The target is the gas vesicle protein from Chondromyces.

Target sequence: MSERTDQEEILPLLLRPLVAVGVTIRLTFHTQGLLMSGVLISEGEYLKRLLEQVIAGTRAAEGEQSKAVAEGLEGLRAQVMALPEEVDGTAPFLHFRDVRIHYGVGTDRTATLWRVRSSAIDGISLESLDHERRFS

Starting minibinder: SDADRFLERLSDRDPEAAEAKRAIRKAKRAVRRANEENDRKLEELFRALYSSYERRARRADGEDRRRIKRAFAEELRQLHRAINR

Predicted starting complex, target first:
Amino acid sequence: MSERTDQEEILPLLLRPLVAVGVTIRLTFHTQGLLMSGVLISEGEYLKRLLEQVIAGTRAAEGEQSKAVAEGLEGLRAQVMALPEEVDGTAPFLHFRDVRIHYGVGTDRTATLWRVRSSAIDGISLESLDHERRFS
Amino acid sequence: SDADRFLERLSDRDPEAAEAKRAIRKAKRAVRRANEENDRKLEELFRALYSSYERRARRADGEDRRRIKRAFAEELRQLHRAINR
């Protein structure tokens, strides 16, 4: 284990196998001065969801080039779905869906997907911030 | 663009035309924002996909590694052709 960042390495190692077998885990985490929360997902699920969003956005644009690009992206879908699932803790990123960015006071921001480098996480909590946001 | 030329033909003095111009401009801004967001997602998709392929290629042995790299390169060529048609 790294002598400097044992908790950063151990926590992802414990969580990724649970995600791989389908356990839903919502985390709150600090990164680069931001407090965020989201549901931890696999890299494969992240890629699939992101590809679906790009295809949908590309199809919403009209024109022959947009249709051709969307068809090319559909071809990429089959290859993405064929990739082996990543199951060990060597990946440098954690992936999230249903992300909220917590600014303290005022309206939180949302994102459908977020990818963050594991080494950029300063802290992780399983405690949900949704309960506290309902009263703010 | 065609929307811009259409807007210039509408009279600003006609209240109904002015309302239509505002609605069309609002819709055009919304489409532009959606397109910009989709472009950012497309860039992220390629960054994430490249990272995934690179890591998996590193774990594979020599022949499997070459096969993975060829498959990824072919995907990029297909998309590149579609974008530049």
């Amino acid at each position: 284990m790294s002598e400097r960042t044992d908790q950063e390495e151990i926590l992802p190692l414990l969580l990724r196998p649970l995600v791989a077998v389908g356990v839903t885990i919502r985390l709150t985490f600090h990164t680069q001065g931001l407090l965020m929360s989201g549901v931890l997902i696999s890299e494969g699920e992240y890629l699939k969801r992101l590809l679906e969003q790009v295809i949908a956005g590309t199809r919403a644009a009209e024109g022959e080039q947009s249709k051709a690009v969307a068809e090319g992206l559909e071809g990429l879908r089959a290859q993405v779905m064929a990739l082996p699932e990543e199951v060990d803790g060597t990946a440098p990123f954690l992936h999230f869906r249903d992300v909220r960015i917590h600014y303290g006071v005022g309206t939180d921001r949302t994102a459908t997907l977020w990818r963050v480098r594991s080494s950029a996480i300063d802290g992780i909590s399983l405690e949900s911030l949704d309960h506290e946001r309902r009263f703010s | 663009s065609d929307a811009d030329r259409f807007l210039e033909r509408l009279s600003d003095r006609d209240p109904e035309a002015a309302e239509a111009k505002r609605a069309i401009r609002k819709a055009k801004r919304a489409v532009r924002r959606a397109n910009e967001e989709n472009d950012r997602k497309l860039e992220e998709l390629f960054r994430a996909l490249y990272s995934s392929y690179e890591r998996r290629a590193r774990r594979a042995d020599g022949e499997d590694r070459r096969r993975i790299k060829r498959a990824f390169a072919e995907e990029l060529r297909q998309l590149h052709r579609a974008i530049n048609r």

All structures and binding outcomes described here were predicted computationally, and none was measured in an experiment.

The first candidate, carrying N38D and R56L in binder helix 3, ranked far lower than the starting design. Asn38 had hydrogen-bonded to target Thr58, and Arg56 had formed a salt bridge with target Glu43. Leucine cannot supply that charge pairing, but the candidate had no reliable bound structure, so neither change could be singled out.

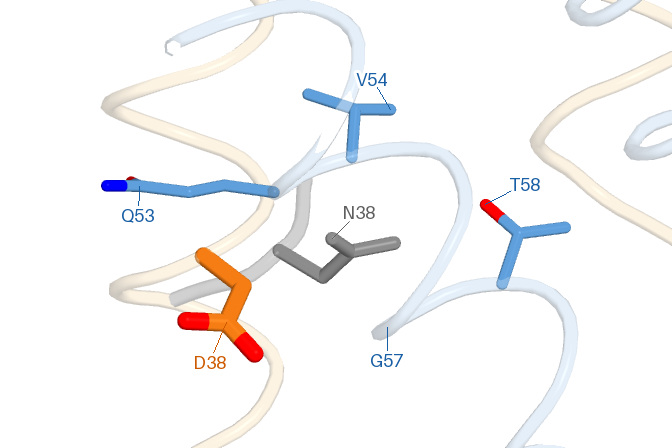
N38D, overlaid on the earlier design's pose, near target Val54, Gly57 and Thr58, with the old side chain gray, the new one orange and target residues blue. The close-ups each come from a single predicted structure, whose polar contacts are dashed; the text goes by what most predictions agree on, which may be fewer bonds.

A48V with S51E, also in helix 3, came out about level with the starting design. Ala48 had only grazed the target, whereas valine rested against target Glu43, Leu47 and Arg115. Glu51 gained a salt bridge to Arg115, but binder Glu44 lost its own, and binder Arg59 lost one to target Glu86. Gains and losses may have cancelled, and neither change was kept.

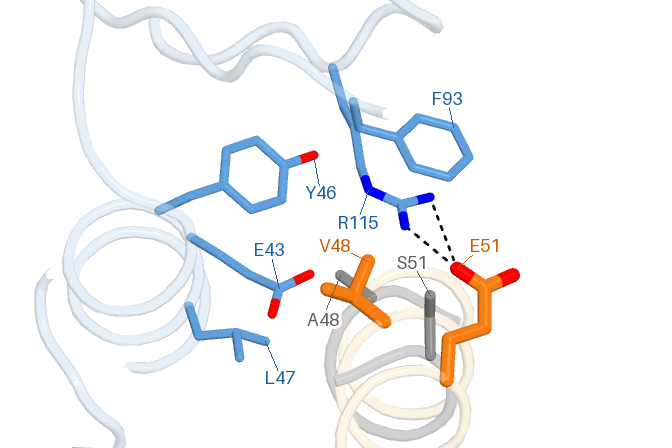
A48V and S51E with target Glu43, Tyr46, Leu47 and Arg115.

Combining L45M, R55S, R59K and L79V put the next candidate far behind in the prediction. Binder Leu45 had lain against target Leu50 and Leu51, and binder Leu79 against Gly72 and Leu73. The two arginines had paired with target Glu43, Glu86 and Asp88. Disturbing hydrophobic and charged contacts together may have been too costly, although no dependable pose emerged to show this.

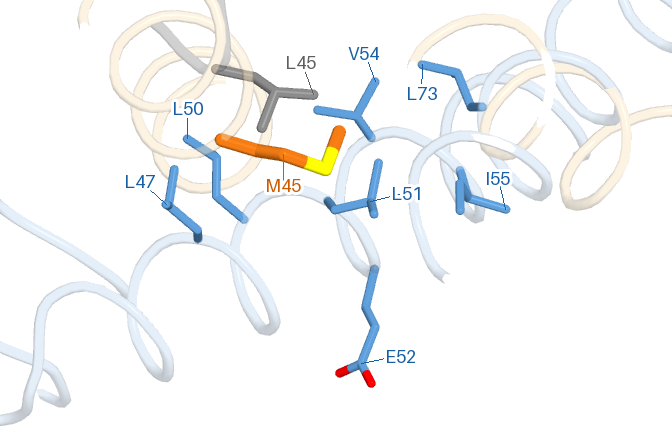
L45M, overlaid on the earlier design's pose, among target Leu47, Leu50, Leu51 and Val54.

A candidate with N38T, L45M, R55T and A82F also ranked far lower. Threonine could not preserve Arg55's salt bridge to target Glu43, and phenylalanine added bulk where binder Ala82 had met target Ala68. The binder's placement was uncertain, leaving the cause unresolved.

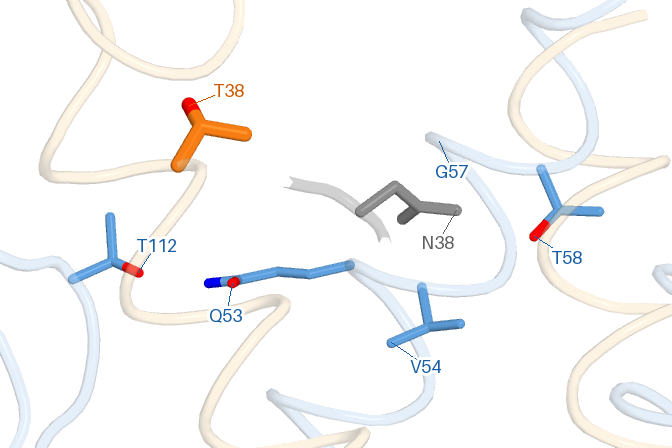
N38T, overlaid on the earlier design's pose, near target Val54, Gly57 and Thr58.

A30I, A48V, A71S and E75D together came out ahead in the prediction. In helix 2, isoleucine reached target Gln65 and Val69, where alanine had made no lasting contact. Val48 settled against target Glu43, Tyr46, Leu47 and Arg115. In helix 4, Ser71 and Asp75 both hydrogen-bonded to target Gln79, which their predecessors had only touched. The added packing and polar pairing plausibly outweighed lost contacts with target Pro84 and Glu86, though no single change could be credited. This candidate became the working design.

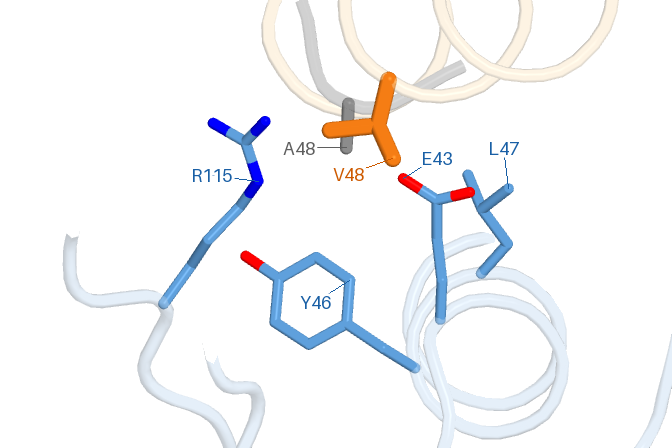
A48V beside target Glu43, Tyr46, Leu47 and Arg115.

With I30T, N38E, V48K and D75S, the candidate ranked far below the working design. Threonine made the contact with target Val69 more polar, while lysine brought a positive charge to a site bordered by target Leu47 and Arg115. Binder hydrogen bonds from Asn38 to Thr58 and from Asp75 to Gln79 were also at stake. Any of these could have mattered, as no trustworthy pose was obtained.

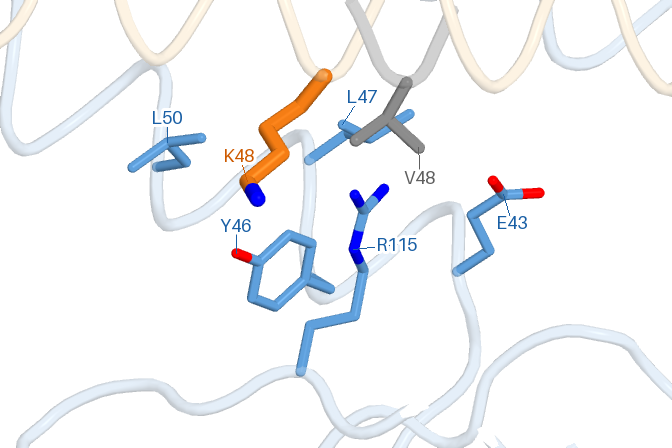
V48K with target Glu43, Tyr46, Leu47 and Arg115.

The pair A27H and S71D fell far behind in the prediction. Binder Ala27 had sat against target Val69, where histidine may have been too large. Aspartate replaced the serine bonded to target Gln79 and placed a second negative charge near binder Asp75. Both explanations remained tentative without a reliable complex.

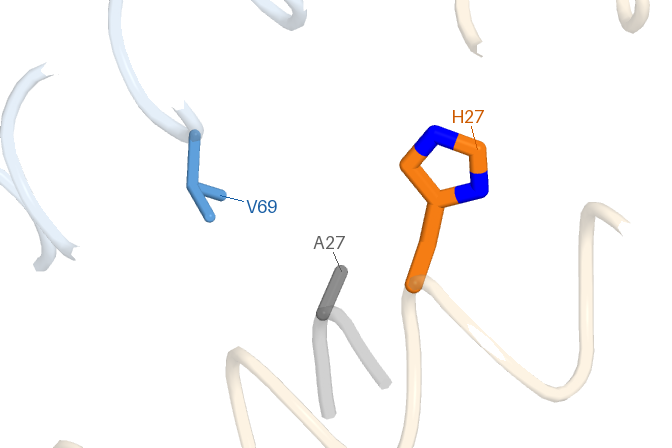
A27H next to target Val69.

A27L, I30L, R33M and F46Y gave a candidate that ranked much lower. The leucines reshaped the surface facing target Val69, and methionine could not reproduce Arg33's hydrogen bond to target Gln65. Tyrosine added a hydroxyl where binder Phe46 had met the nonpolar target Leu76. No convincing pose was available to separate these effects.

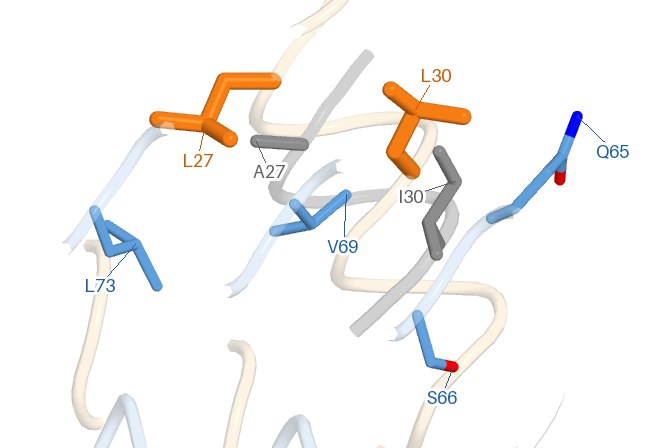
I30L and A27L near target Gln65, Ser66, Val69 and Leu73.

L49I with I83K came out far behind. Binder Leu49 had contacted target Leu47, and binder Ile83 had contacted target Val69. Isoleucine kept the hydrophobic character of position 49 but altered its branching, while lysine brought charge to a nonpolar contact. Either might have contributed to the poorly defined binding mode.

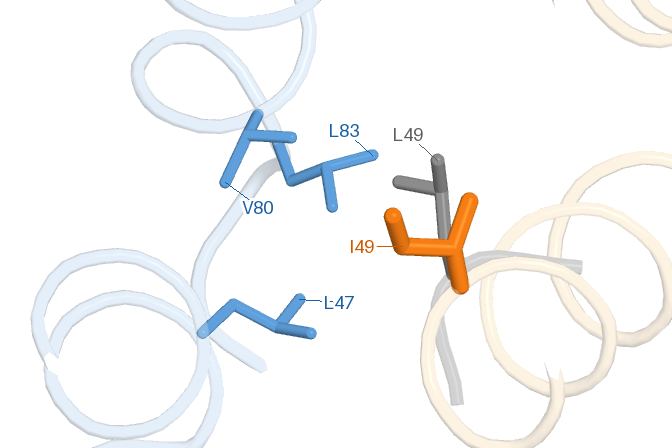
L49I with target Leu47, Val80 and Leu83.

A much lower ranking also followed A27L and L49S, again with no dependable pose. Serine removed most of the side chain that had covered target Leu47, and leucine enlarged the small residue facing target Val69. The results so far were consistent with a need for alanine at binder position 27 and leucine at 49, although neither position had been changed alone.

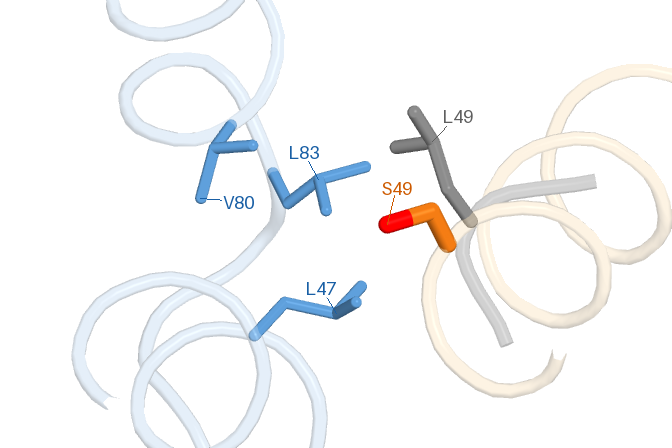
L49S, overlaid on the earlier design's pose, near target Leu47, Val80 and Leu83.

The candidate with I30V and L79M ranked lower than the working design. Val30 still met target Gln65 and Val69 and additionally touched Ser66, while Met79 lay against target Gly72 as leucine had. Binder Arg56 also regained contact with target Pro84. These contacts did not explain the decline.

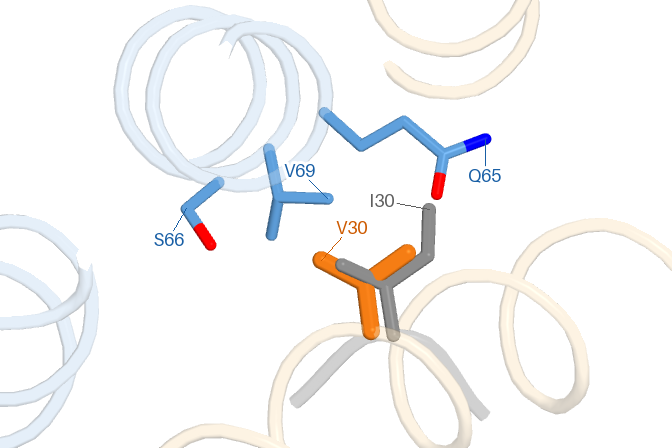
I30V beside target Gln65, Ser66 and Val69.

N38L, K41D, F46M and D75E together came out behind in the prediction, with the binder's position unresolved. Asn38 had hydrogen-bonded to target Thr58 and the Val54 backbone, which a leucine side chain cannot do. Lys41 had lain along target Leu50 and bonded to Gln53, a reach that aspartate lacks. The other changes removed the aromatic ring against target Leu76 and lengthened the acid bonded to target Gln79. Their individual effects could not be distinguished.

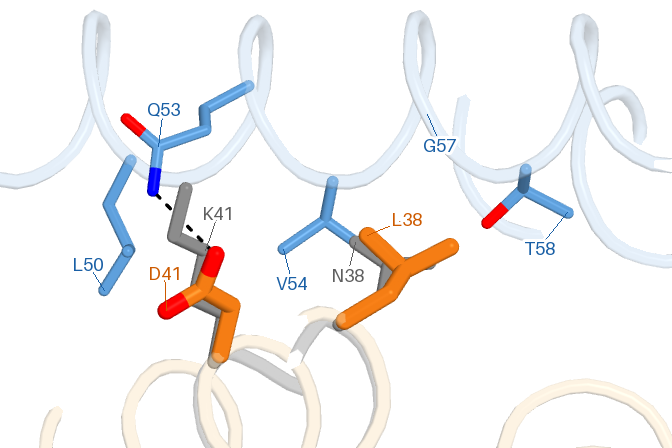
N38L and K41D with target Leu50, Gln53, Val54, Gly57 and Thr58.

K41S with R56I ranked far lower. Both changes shortened long, positively charged binder side chains whose carbon stems had covered target leucines, Leu50 for Lys41 and Leu83 for Arg56. Losing that reach, along with the hydrogen bond to target Gln53, was a possible cause, but no firm pose confirmed it.

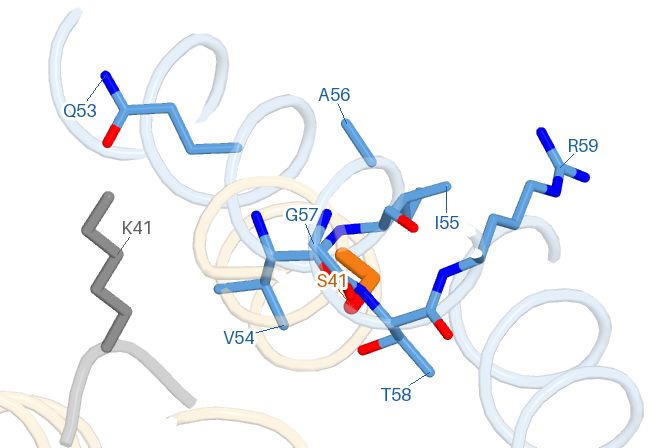
K41S, overlaid on the earlier design's pose, near target Gln53, Val54 and Gly57.

N38L paired with Q78S came out far ahead in the prediction and became the working design. Leucine gave up asparagine's hydrogen bonds and nestled against target Val54, Gly57 and Thr58, a largely nonpolar stretch of helix that plausibly suited it. Binder position 78 made no persistent target contact before or after. Elsewhere, binder Ser71 gained a backbone hydrogen bond to target Gln79, and binder Arg47 no longer sat near the like-charged target Arg115. The contacts pointed to Leu38, although a contribution from Ser78 could not be excluded. The earlier setback with N38L therefore probably reflected the changes accompanying it.

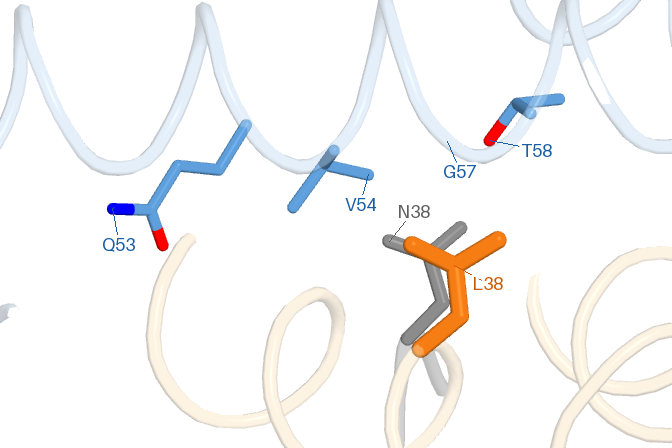
N38L beside target Gln53, Val54, Gly57 and Thr58.

F46L and S51E ranked far below the new working design. Binder Phe46 had spanned target Leu73 and Leu76, whereas the smaller leucine held no stable contact. Binder Glu51 and Glu44 both formed salt bridges with target Arg115, but binder Arg47 returned to its vicinity, and contacts from Ser52 to target Glu43 and from Arg56 to target Leu83 disappeared. Since S51E had earlier been part of a neutral pair, loss of the aromatic ring was the likelier cause.

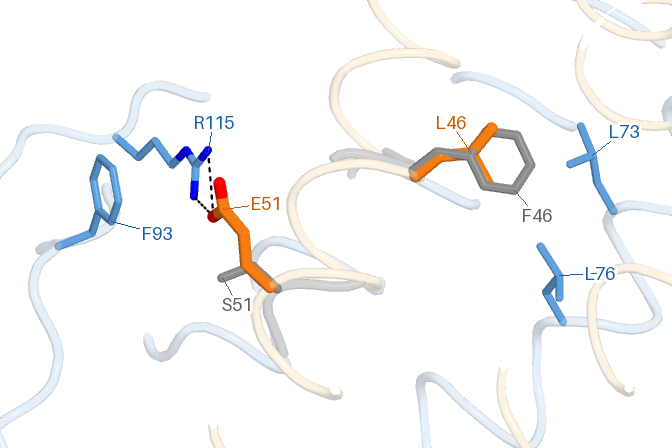
F46L and S51E with target Leu73, Leu76, Phe93 and Arg115.

Two charge reversals, R29E in helix 2 and K69E in helix 4, left the candidate far behind in the prediction. Neither binder position engaged the target consistently, before or after. Nevertheless, binder Asp75 and the Ser71 backbone lost hydrogen bonds to target Gln79, and binder Arg47 again approached target Arg115. New salt bridges to target Arg115 and Glu86 did not compensate. The effect was presumably indirect, perhaps through the binder's overall charge or the arrangement of its helices.

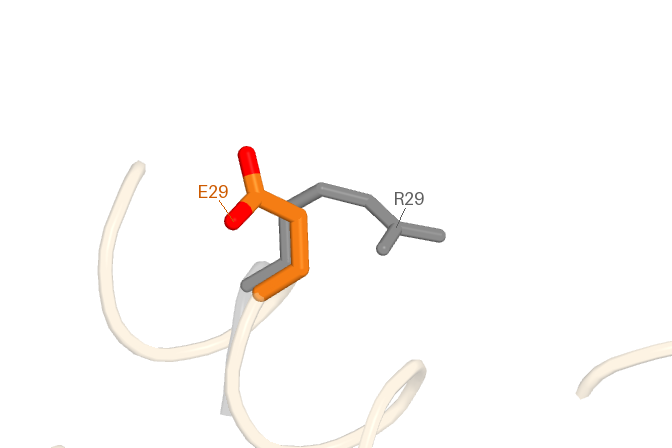
R29E, with no target residue near enough to be drawn.

The best design overall carried A30I, N38L, A48V, A71S, E75D and Q78S. It ranked far higher than the starting design, and its interface was predicted with confidence.

Final sequence: SDADRFLERLSDRDPEAAEAKRAIRKAKRIVRRANEELDRKLEELFRVLYSSYERRARRADGEDRRRIKRSFAEDLRSLHRAINR

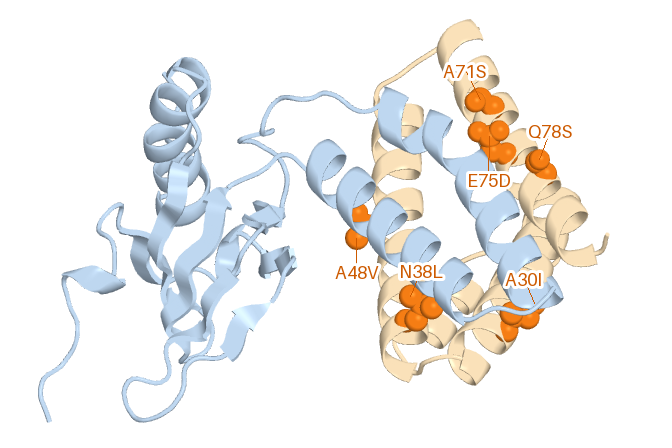
The final complex, with the target pale blue, the binder pale orange and side chains that differ from the start shown as orange spheres.

The predictions favored a hydrophobic binder face laid along the target's helices. Leu38, Leu42, Leu45, Val48 and Leu49 covered the target stretch from Leu47 to Thr58, and the aromatic Phe46 spanned target Leu73 and Leu76. A small Ala27 and the branched Ile30 and Ile83 surrounded target Val69, while Leu79 met target Gly72. Around this core, the favored binder offered short polar side chains at 71 and 75 for target Gln79, a long Lys41 for Leu50 and Gln53, Arg33 for Gln65 and Arg56 for Leu83. Its Arg55 and Arg59 paired with target Glu43 and Asp88.

Most of these preferences were inferred from grouped changes. With that limit, the predictions argued against placing charged or polar groups at the hydrophobic contacts, enlarging binder position 27, shrinking 41, 46 or 49, and reversing the charges at 29 and 69 together. They also tended to disfavor positive charge near target Arg115, although adding salt bridges to that residue brought no evident benefit.